The target is a YlxR domain-containing protein from Pseudomonadota, or possibly one domain of it.

Target sequence: MIAQGGTDGESAETGPDLDRGPGRGREPVRTCIVTRKAQSPSAMIRFVLGPGATVVPDLRARLPGRGAWVTATRATIEAAVKRRAFNRAFKSNEAKVPPDLADQVAEGLRTDLRQALAMANKAGCVVTGFGKVESAILGAVGVAAVIHASDAAPDGRRKLAAALRRRYGDAISVIPVVDDLSNTELDMALGRDHVIHAALIAGAGTTGYLARWRRFRTFEGMASASEEDAPLAAGATAFDSHDDELT

The binder is a 72-residue minibinder with this starting sequence: MSDLEAWKERLEEYADDLDQWDFLYLQYVLEGIAKDYDASSAGRSEAARRRLRAEFDRWLDRFIRYFAEDER

Here is the predicted structure of the unmutated complex.
Amino acid sequence: MIAQGGTDGESAETGPDLDRGPGRGREPVRTCIVTRKAQSPSAMIRFVLGPGATVVPDLRARLPGRGAWVTATRATIEAAVKRRAFNRAFKSNEAKVPPDLADQVAEGLRTDLRQALAMANKAGCVVTGFGKVESAILGAVGVAAVIHASDAAPDGRRKLAAALRRRYGDAISVIPVVDDLSNTELDMALGRDHVIHAALIAGAGTTGYLARWRRFRTFEGMASASEEDAPLAAGATAFDSHDDELT
Amino acid sequence: MSDLEAWKERLEEYADDLDQWDFLYLQYVLEGIAKDYDASSAGRSEAARRRLRAEFDRWLDRFIRYFAEDER
């Protein structure tokens, strides 16, 4: 049987801007269709043509079809939409690019964050309630992160910040303070009522949650203003700032 | 039944074949596609809606087969 894609030859479907499909092996470096810079796939978001030739974000790099890769920031995805980069990469005037694609990515990352919190809770990594959070901060083991509902009143936040300063002193900057999810979202993720404050205890569930939280913050342009800018002990390279910042 | 509801029901048939994260993410993706489809749907016929449903079913089947086989 002759495959339909084979009749157009090698140029139409195999352009240099697309991968060869979702993969589970070694992650090669990928080139962003907007910036033209090669980056680790972990700093990027894959996009495929879904049903109706609609451009669809593929946050876990698992969706079928050939994919285009874009640096994982709101600004770069908005640039891809504005510049029609997906239509060029897919070599298709039929490709339908949602005008709110960056918002779709943001919501997908936010959904992933909520699900990661639920998993951390199932693994026993989540403590809820102001008093229990304060006790966990001041306890012998301490906490790996603190969570406030995005709509939390300032008084509780200030008191827990004081507890963090008392416990960690100058090392407080290495304790993430997560405030992206509303009370309603926290209640849903944790299966509880009136969750305003929570803490994360060290463990694999917390590690998974914080990874998704950092991806979300980087996407929205917020992570660079926090503990990721703290002096790194070693090994971390200033990412490709040498090129894009000069141009 | 709306096309979105029919597509969600189709995805549910694979719920046991997907982990919870993939299932919820695909559900989110489906909602995005449906939203864009509705925004561009002036003049869309019954035949066009049926074709899109068939495209979604084939796309989902490819996803299941590709990753289910790799997971083994």
């Amino acid at each position: 049987m002759i495959a339909q894609g084979g009749t157009d030859g090698e140029s139409a479907e195999t352009g240099p801007d697309l991968d060869r499909g979702p993969g589970r092996g070694r992650e090669p470096v990928r080139t962003c269709i907007v910036t033209r810079k090669a980056q680790s796939p972990s700093a990027m978001i894959r996009f495929v043509l879904g049903p109706g030739a609609t451009v669809v974000p593929d946050l876990r790099a698992r969706l079928p079809g050939r994919g285009a890769w874009v640096t994982a920031t709101r600004a770069t995805i908005e640039a891809a939409v504005k510049r029609r980069a997906f239509n060029r990469a897919f070599k298709s005037n039929e490709a339908k690019v949602p005008p709110d694609l960056a918002d779709q990515v943001a919501e997908g990352l936010r959904t992933d964050l909520r699900q990661a919190l639920a998993m951390a809770n199932k693994a026993g990594c989540v403590v809820t309630g102001f008093g229990k959070v304060e006790s966990a901060i001041l306890g012998a083991v301490g906490v790996a992160a603190v969570i406030h509902a995005s709509d939390a009143a300032p008084d509780g936040r200030r008191k827990l910040a004081a507890a963090l300063r008392r416990r960690y002193g100058d090392a407080i900057s290495v304790i993430p303070v997560v405030d992206d999810l509303s009370n309603t979202e926290l209640d849903m993720a944790l299966g509880r009522d009136h969750v305003i404050h929570a803490a994360l205890i060290a463990g694999a569930g917390t590690t998974g949650y914080l990874a998704r939280w950092r991806r979300f913050r980087t996407f929205e342009g917020m992570a660079s203003a926090s503990e990721e800018d703290a002096p790194l002990a070693a090994g971390a390279t200033a990412f490709d700032s040498h090129d894009d910042e000069l141009t | 039944m709306s096309d979105l509801e029919a597509w969600k029901e189709r995805l549910e048939e694979y719920a046991d074949d997907l982990d919870q994260w993939d299932f919820l993410y695909l559900q989110y993706v489906l909602e995005g596609i449906a939203k864009d489809y509705d925004a561009s749907s002036a003049g869309r016929s019954e035949a066009a809606r049926r074709r899109l449903r068939a495209e979604f079913d084939r796309w989902l089947d490819r996803f299941i087969r590709y990753f289910a086989e790799d997971e083994r």

The site spans a largely nonpolar stretch around target Pro51 and Pro57, a loop carrying target Arg60, Arg62 and Pro64, and a helical face from target Gln104 to Met119. The binder meets it with helices 2 and 3.

All structures and binding effects here are computed, not measured. Each mutant is made from the current lead, initially the starting design, and its substitutions carry forward only if it takes over that role.

## Mutant 1

Phe67Ala/Glu71Asn is predicted to be harmless. On binder helix 3, alanine gives up most of the ring's packing against target Arg62. The pose shifts, and that arginine gains a hydrogen bond from binder Asn71 and a salt bridge from binder Asp70, which may compensate.

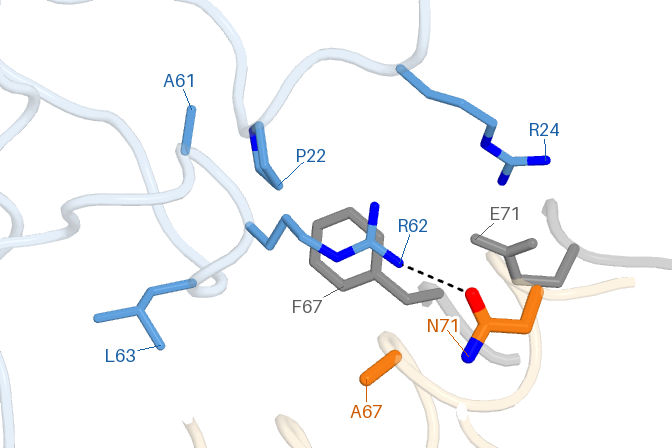
Phe67Ala/Glu71Asn near target Arg24 and Arg62, with old side chains gray, new ones orange and target residues blue. Each close-up shows one of several predicted models, with close polar atoms joined by dashes; some don't hold up in repeat predictions, and the text doesn't count them.

## Mutant 2

Asp22Gly/Leu52Asn/Asp70Asn is predicted to be very damaging. The model cannot place this mutant reliably, so its contacts are unknown. Previously, binder Asp22 paired with target Arg60 and Arg62, and binder Leu52 lay against target Pro51. Lost charge pairing, lost packing and a helix-loosening glycine are all plausible causes.

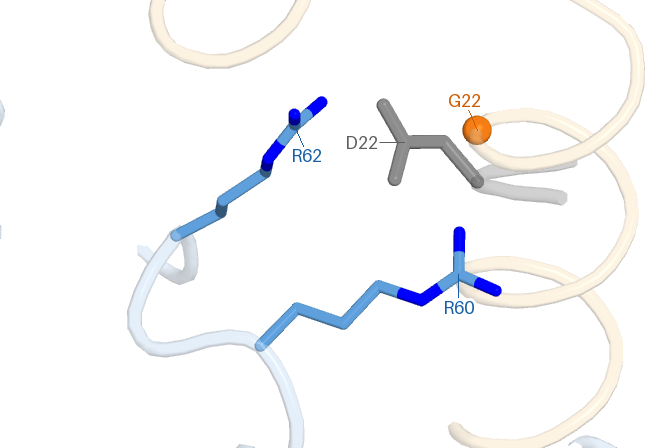
Asp22Gly, overlaid on the earlier pose, beside target Arg60 and Arg62.

## Mutant 3

With Trp21Glu/Trp59Pro/Tyr66Phe, predicted binding is reduced. No dependable pose emerges. In the current lead, Trp21 rests on the target helix and Arg60, while binder Trp59 covers target Gly50, Pro51, Leu63 and Pro64. Proline removes that broad ring and may also distort binder helix 3.

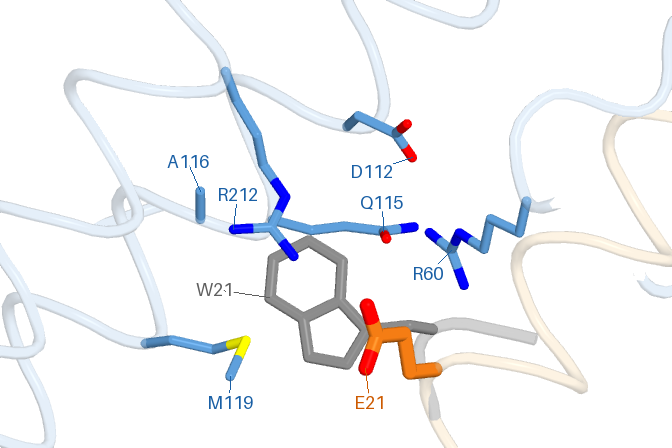
Trp21Glu with target Arg60, Asp112, Met119 and Arg212.

## Mutant 4

Trp21Glu/Tyr66Phe leaves predicted binding unchanged. Binder Glu21 packs less extensively than tryptophan but keeps its backbone hydrogen bond to target Arg60. Binder Phe66 stays against target Pro22 without the former hydrogen bond. Since this pair is tolerated, Trp59Pro is the likely cause of the previous decline.

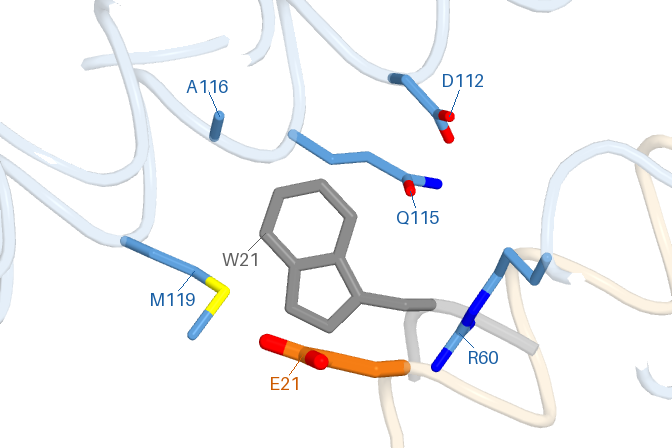
Trp21Glu with target Arg60, Gln115 and Met119.

## Mutant 5

Leu24Ala/Glu71Lys is predicted to be tolerated. Shortening binder Leu24 nearly removes its contact with target Gln115, and binder Lys71 finds no stable partner where glutamate only grazed the target. Neither side chain appears essential here.

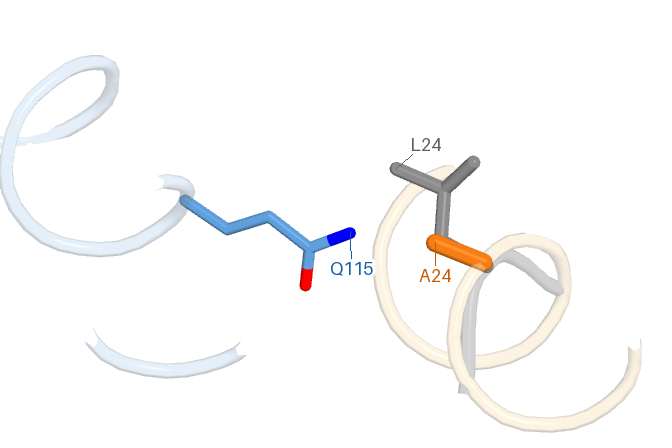
Leu24Ala beside target Gln115.

## Mutant 6

Gly32Leu/Phe56Tyr greatly improves predicted binding and becomes the current lead. On binder helix 2, leucine reaches target Pro57 and Gln104, where glycine made almost no contact. Binder Tyr56 sits against target Pro51 as phenylalanine did. The pose shifts, and binder Ser40 gains a hydrogen bond to target Lys96. Filling space with a helix-favoring residue is a plausible explanation, though the substitutions are not separated.

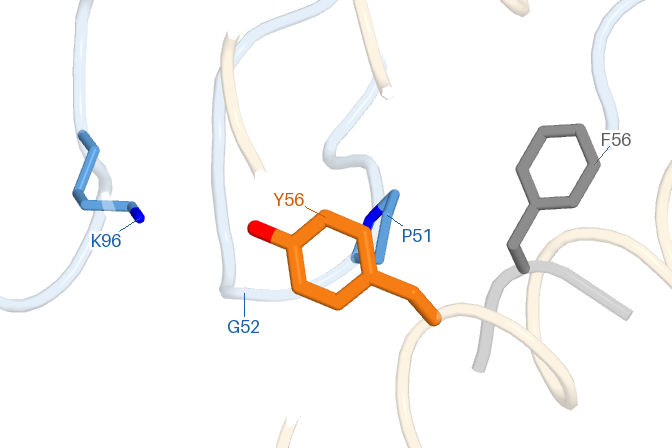
Phe56Tyr near target Pro51, Gly52 and Lys96.

## Mutant 7

Tyr28Asn/Tyr66Leu is much less likely to bind, by the model. Binder Tyr28 lay against target Leu59 and Gly108 and hydrogen-bonded to the backbone of target Gln104, whereas asparagine only brushes target Thr111. Binder Leu66 retains contact with target Pro64, so suspicion falls mainly on the missing ring at position 28.

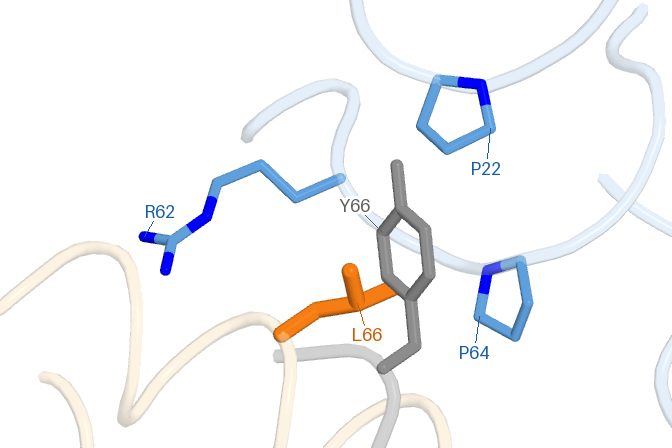
Tyr66Leu among target Pro22, Arg62 and Pro64.

## Mutant 8

Tyr25Asn is predicted to be helpful and is carried forward. The tyrosine on binder helix 2 hydrogen-bonded to target Asp58 and the neighboring backbone; asparagine simply rests against target Arg60. Binder Leu24 and Val29 gain packing on target Thr111 and Val56, respectively. The smaller residue may let the helix settle better, despite the lost hydrogen bonds.

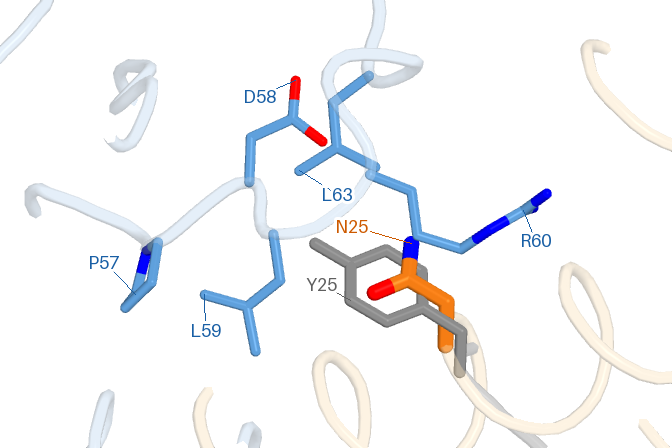
Tyr25Asn beside target Pro57, Asp58, Leu59 and Arg60.

## Mutant 9

After Gln20Glu/Leu24Phe, predicted binding is unchanged. Binder Glu20 trades packing on target Met119 for a hydrogen bond to target Gln115 and a salt bridge with target Lys122. Binder Phe24 keeps contact with target Gln115 but not Thr111. These gains and losses may cancel.

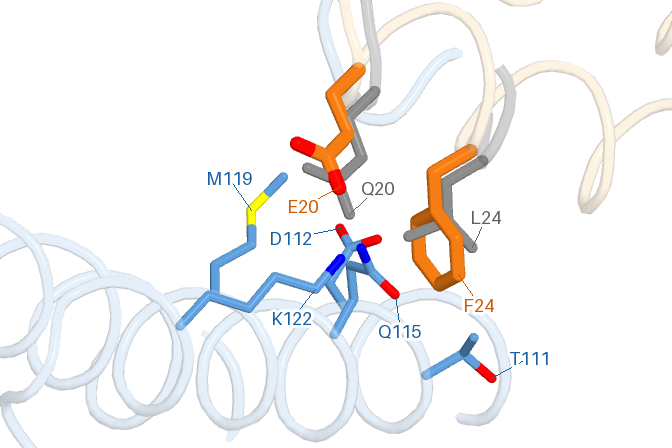
Gln20Glu/Leu24Phe along target Thr111, Gln115, Met119 and Lys122.

## Mutant 10

Asp36Asn/Glu71Asp is predicted to be harmless. Binder Asn36 still touches target Thr54 but loses the hydrogen bond to it and the salt bridge with target Lys96. Binder Asp71 preserves glutamate's pairing with target Arg62. The charge at binder position 36 seems dispensable.

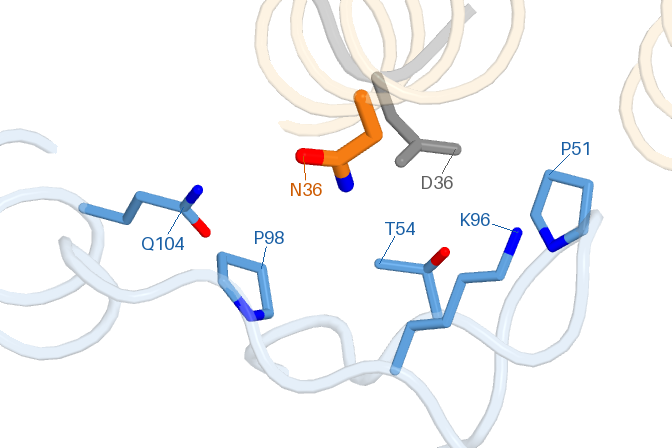
Asp36Asn near target Thr54 and Lys96.

## Mutant 11

Predicted binding is sharply reduced by Gln20Val/Glu55Asn/Trp59Leu. Binder Val20 still meets target Met119, but binder Asn55 loses the hydrogen bond to the backbone of target Gly52. Binder Leu59 touches target Met1 and Pro51, leaving target Gly50 uncovered. A looser hold on this stretch is the likely cost.

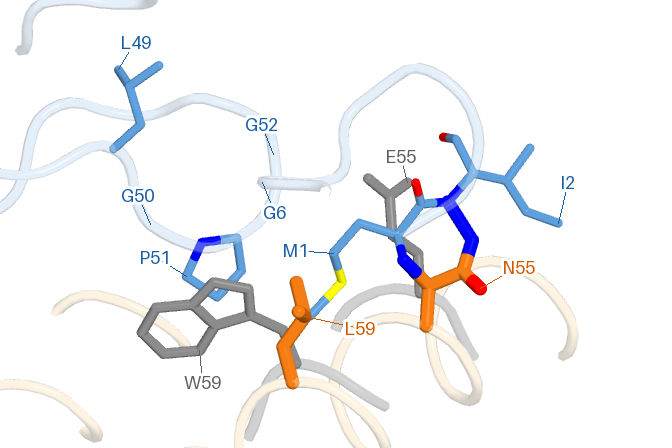
Trp59Leu and Glu55Asn around target Gly50, Pro51 and Gly52.

## Mutant 12

Trp21Glu/Phe67Leu/Asp70Leu is predicted to be advantageous, giving a new current lead. Binder Glu21 exchanges broad packing on the target helix for a salt bridge with target Arg60. Binder Leu67 stays against target Arg62, which binder Leu70 hardly reaches. Charge pairing may help, but Trp21Glu was also part of a neutral mutant earlier and cannot take sole credit.

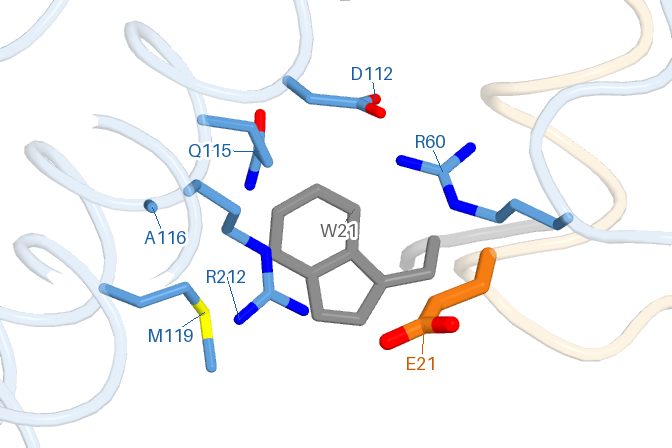
Trp21Glu among target Arg60, Asp112, Met119 and Arg212.

## Mutant 13

Tyr56Gln is predicted to be very harmful. Both side chains lie against target Pro51, so the contacts do not explain the drop. Aromatic rings often stack well on proline, and a flexible, polar glutamine may be a poor stand-in.

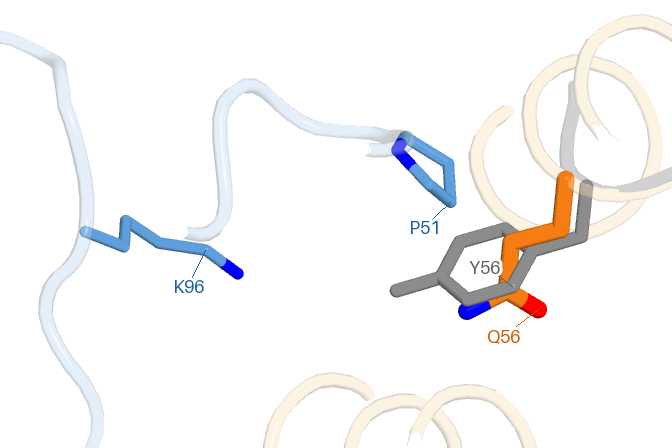
Tyr56Gln beside target Pro51 and Lys96.

## Mutant 14

By the model, Tyr28Ser/Leu32Trp/Trp59Arg is less likely to bind. Binder Ser28 loses the packing on target Leu59 and Gly108, and binder Trp32 leaves target Pro57 for Pro98 and Asp100. Binder Arg59 hydrogen-bonds to the backbone of target Leu49 but no longer covers target Gly50. The new contacts apparently fail to replace the old.

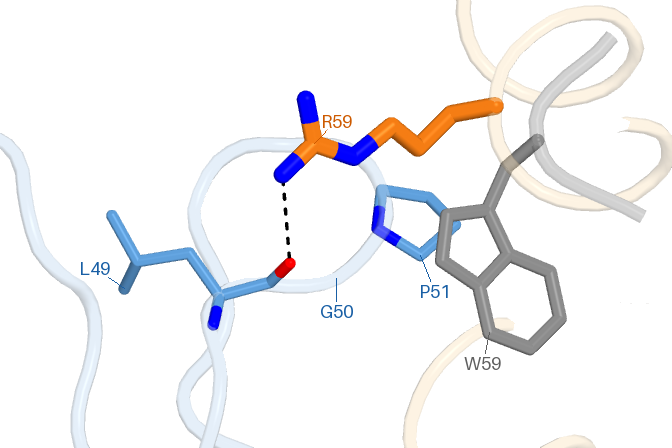
Trp59Arg next to target Leu49, Gly50 and Pro51.

## Mutant 15

Asp22Glu/Ser40Leu is predicted to be severely damaging. Binder Glu22 pairs with target Arg60 as well as Arg62, but target Lys96 loses its hydrogen bond from binder Ser40 and its salt bridge with binder Asp36. Mutant 10 tolerated those same losses, so the cause may instead be leucine crowding the charged lysine, or strain from the longer acid.

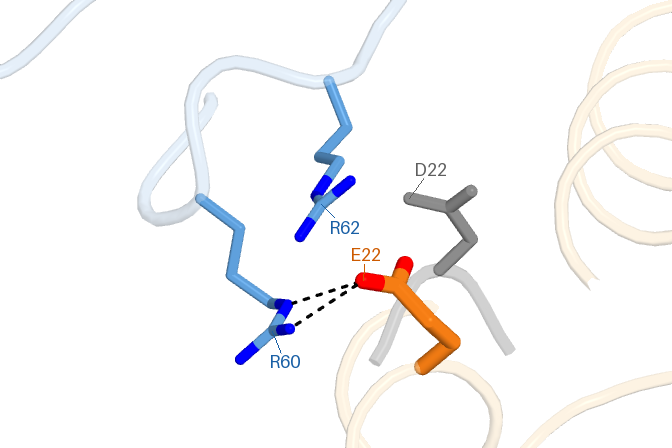
Asp22Glu with target Arg60 and Arg62.

## Mutant 16

Tyr66Phe is predicted to be tolerated. Either ring on binder helix 3 lies against target Pro22 and Pro64, suggesting that the hydroxyl adds little.

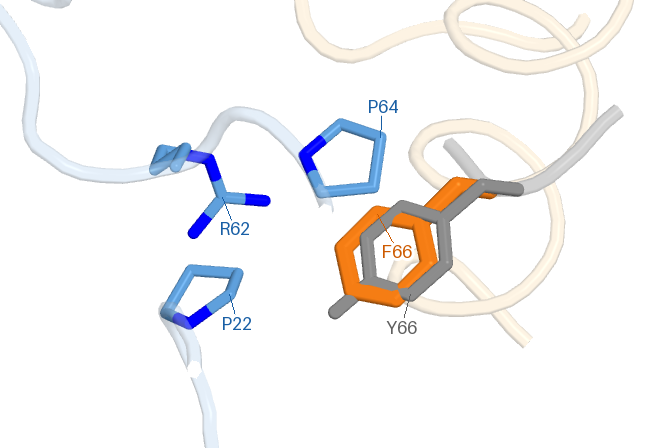
Tyr66Phe near target Pro22, Arg62 and Pro64.

## Mutant 17

Tyr28Ile/Ile33Arg greatly reduces predicted binding. Binder Ile28 packs widely along the target helix but lacks the hydrogen bond to the backbone of target Gln104. Binder Arg33 leaves target Pro51 for Val56 and Gln104, while binder Asp36 detaches from target Thr54 and Lys96. A charge in this nonpolar patch, the lost ring, or both may be responsible.

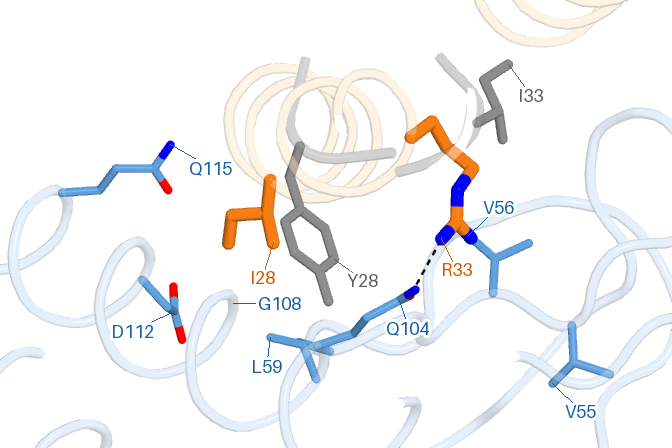
Tyr28Ile/Ile33Arg among target Val56, Leu59, Gln104 and Gly108.

## Mutant 18

Tyr28Trp/Phe63Ala is more likely to bind, by the model, and is kept. Binder Trp28 gives up tyrosine's hydrogen bond but extends its packing to target Pro57 and Gln104. Binder Ala63 retains contact with target Pro64 but not Leu63, and binder Asp19 and Asp22 gain salt bridges with target Arg60. Together these gains may outweigh binder Glu21 approaching the like-charged target Asp112.

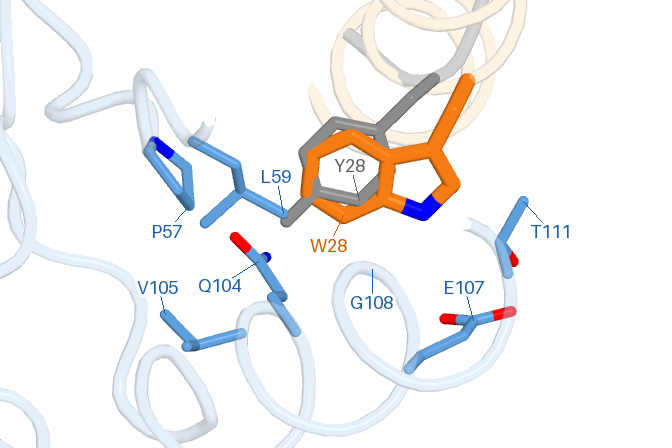
Tyr28Trp with target Pro57, Leu59, Gln104 and Gly108.

## Final design

Mutant 18 is the best design overall, with a confidently modelled interface and predicted binding greatly improved over the start. It carries Trp21Glu/Tyr25Asn/Tyr28Trp/Gly32Leu/Phe56Tyr/Phe63Ala/Phe67Leu/Asp70Leu.

Final sequence: MSDLEAWKERLEEYADDLDQEDFLNLQWVLELIAKDYDASSAGRSEAARRRLRAEYDRWLDRAIRYLAELER

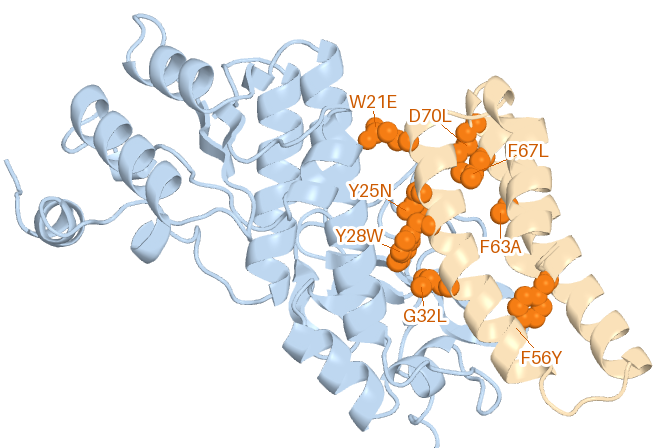
The final complex, with the target pale blue, the binder pale orange and side chains that differ from the start as orange spheres.

## What the target wants

On binder helix 2, the predictions favor a large aromatic at 28 and leucine at 32, between target Pro57 and the target helix, with asparagine preferred to tyrosine at 25. Around target Pro51, they favor a nonpolar binder residue at 33, tyrosine at 56 and tryptophan at 59, with binder Glu55 reaching the nearby target backbone. Acids at binder 19, 21 and 22 complement target Arg60 and Arg62. Many of these preferences are inferred from combined substitutions.

Binder positions 24 and 71 appear permissive, and either tyrosine or phenylalanine serves at 66. The predictions argue most directly against glutamine at 56 and proline at 59. They also disfavor mutants that remove the ring at 28 or 59, replace Asp22, or introduce arginine at 33 or leucine at 40, even when new contacts appear.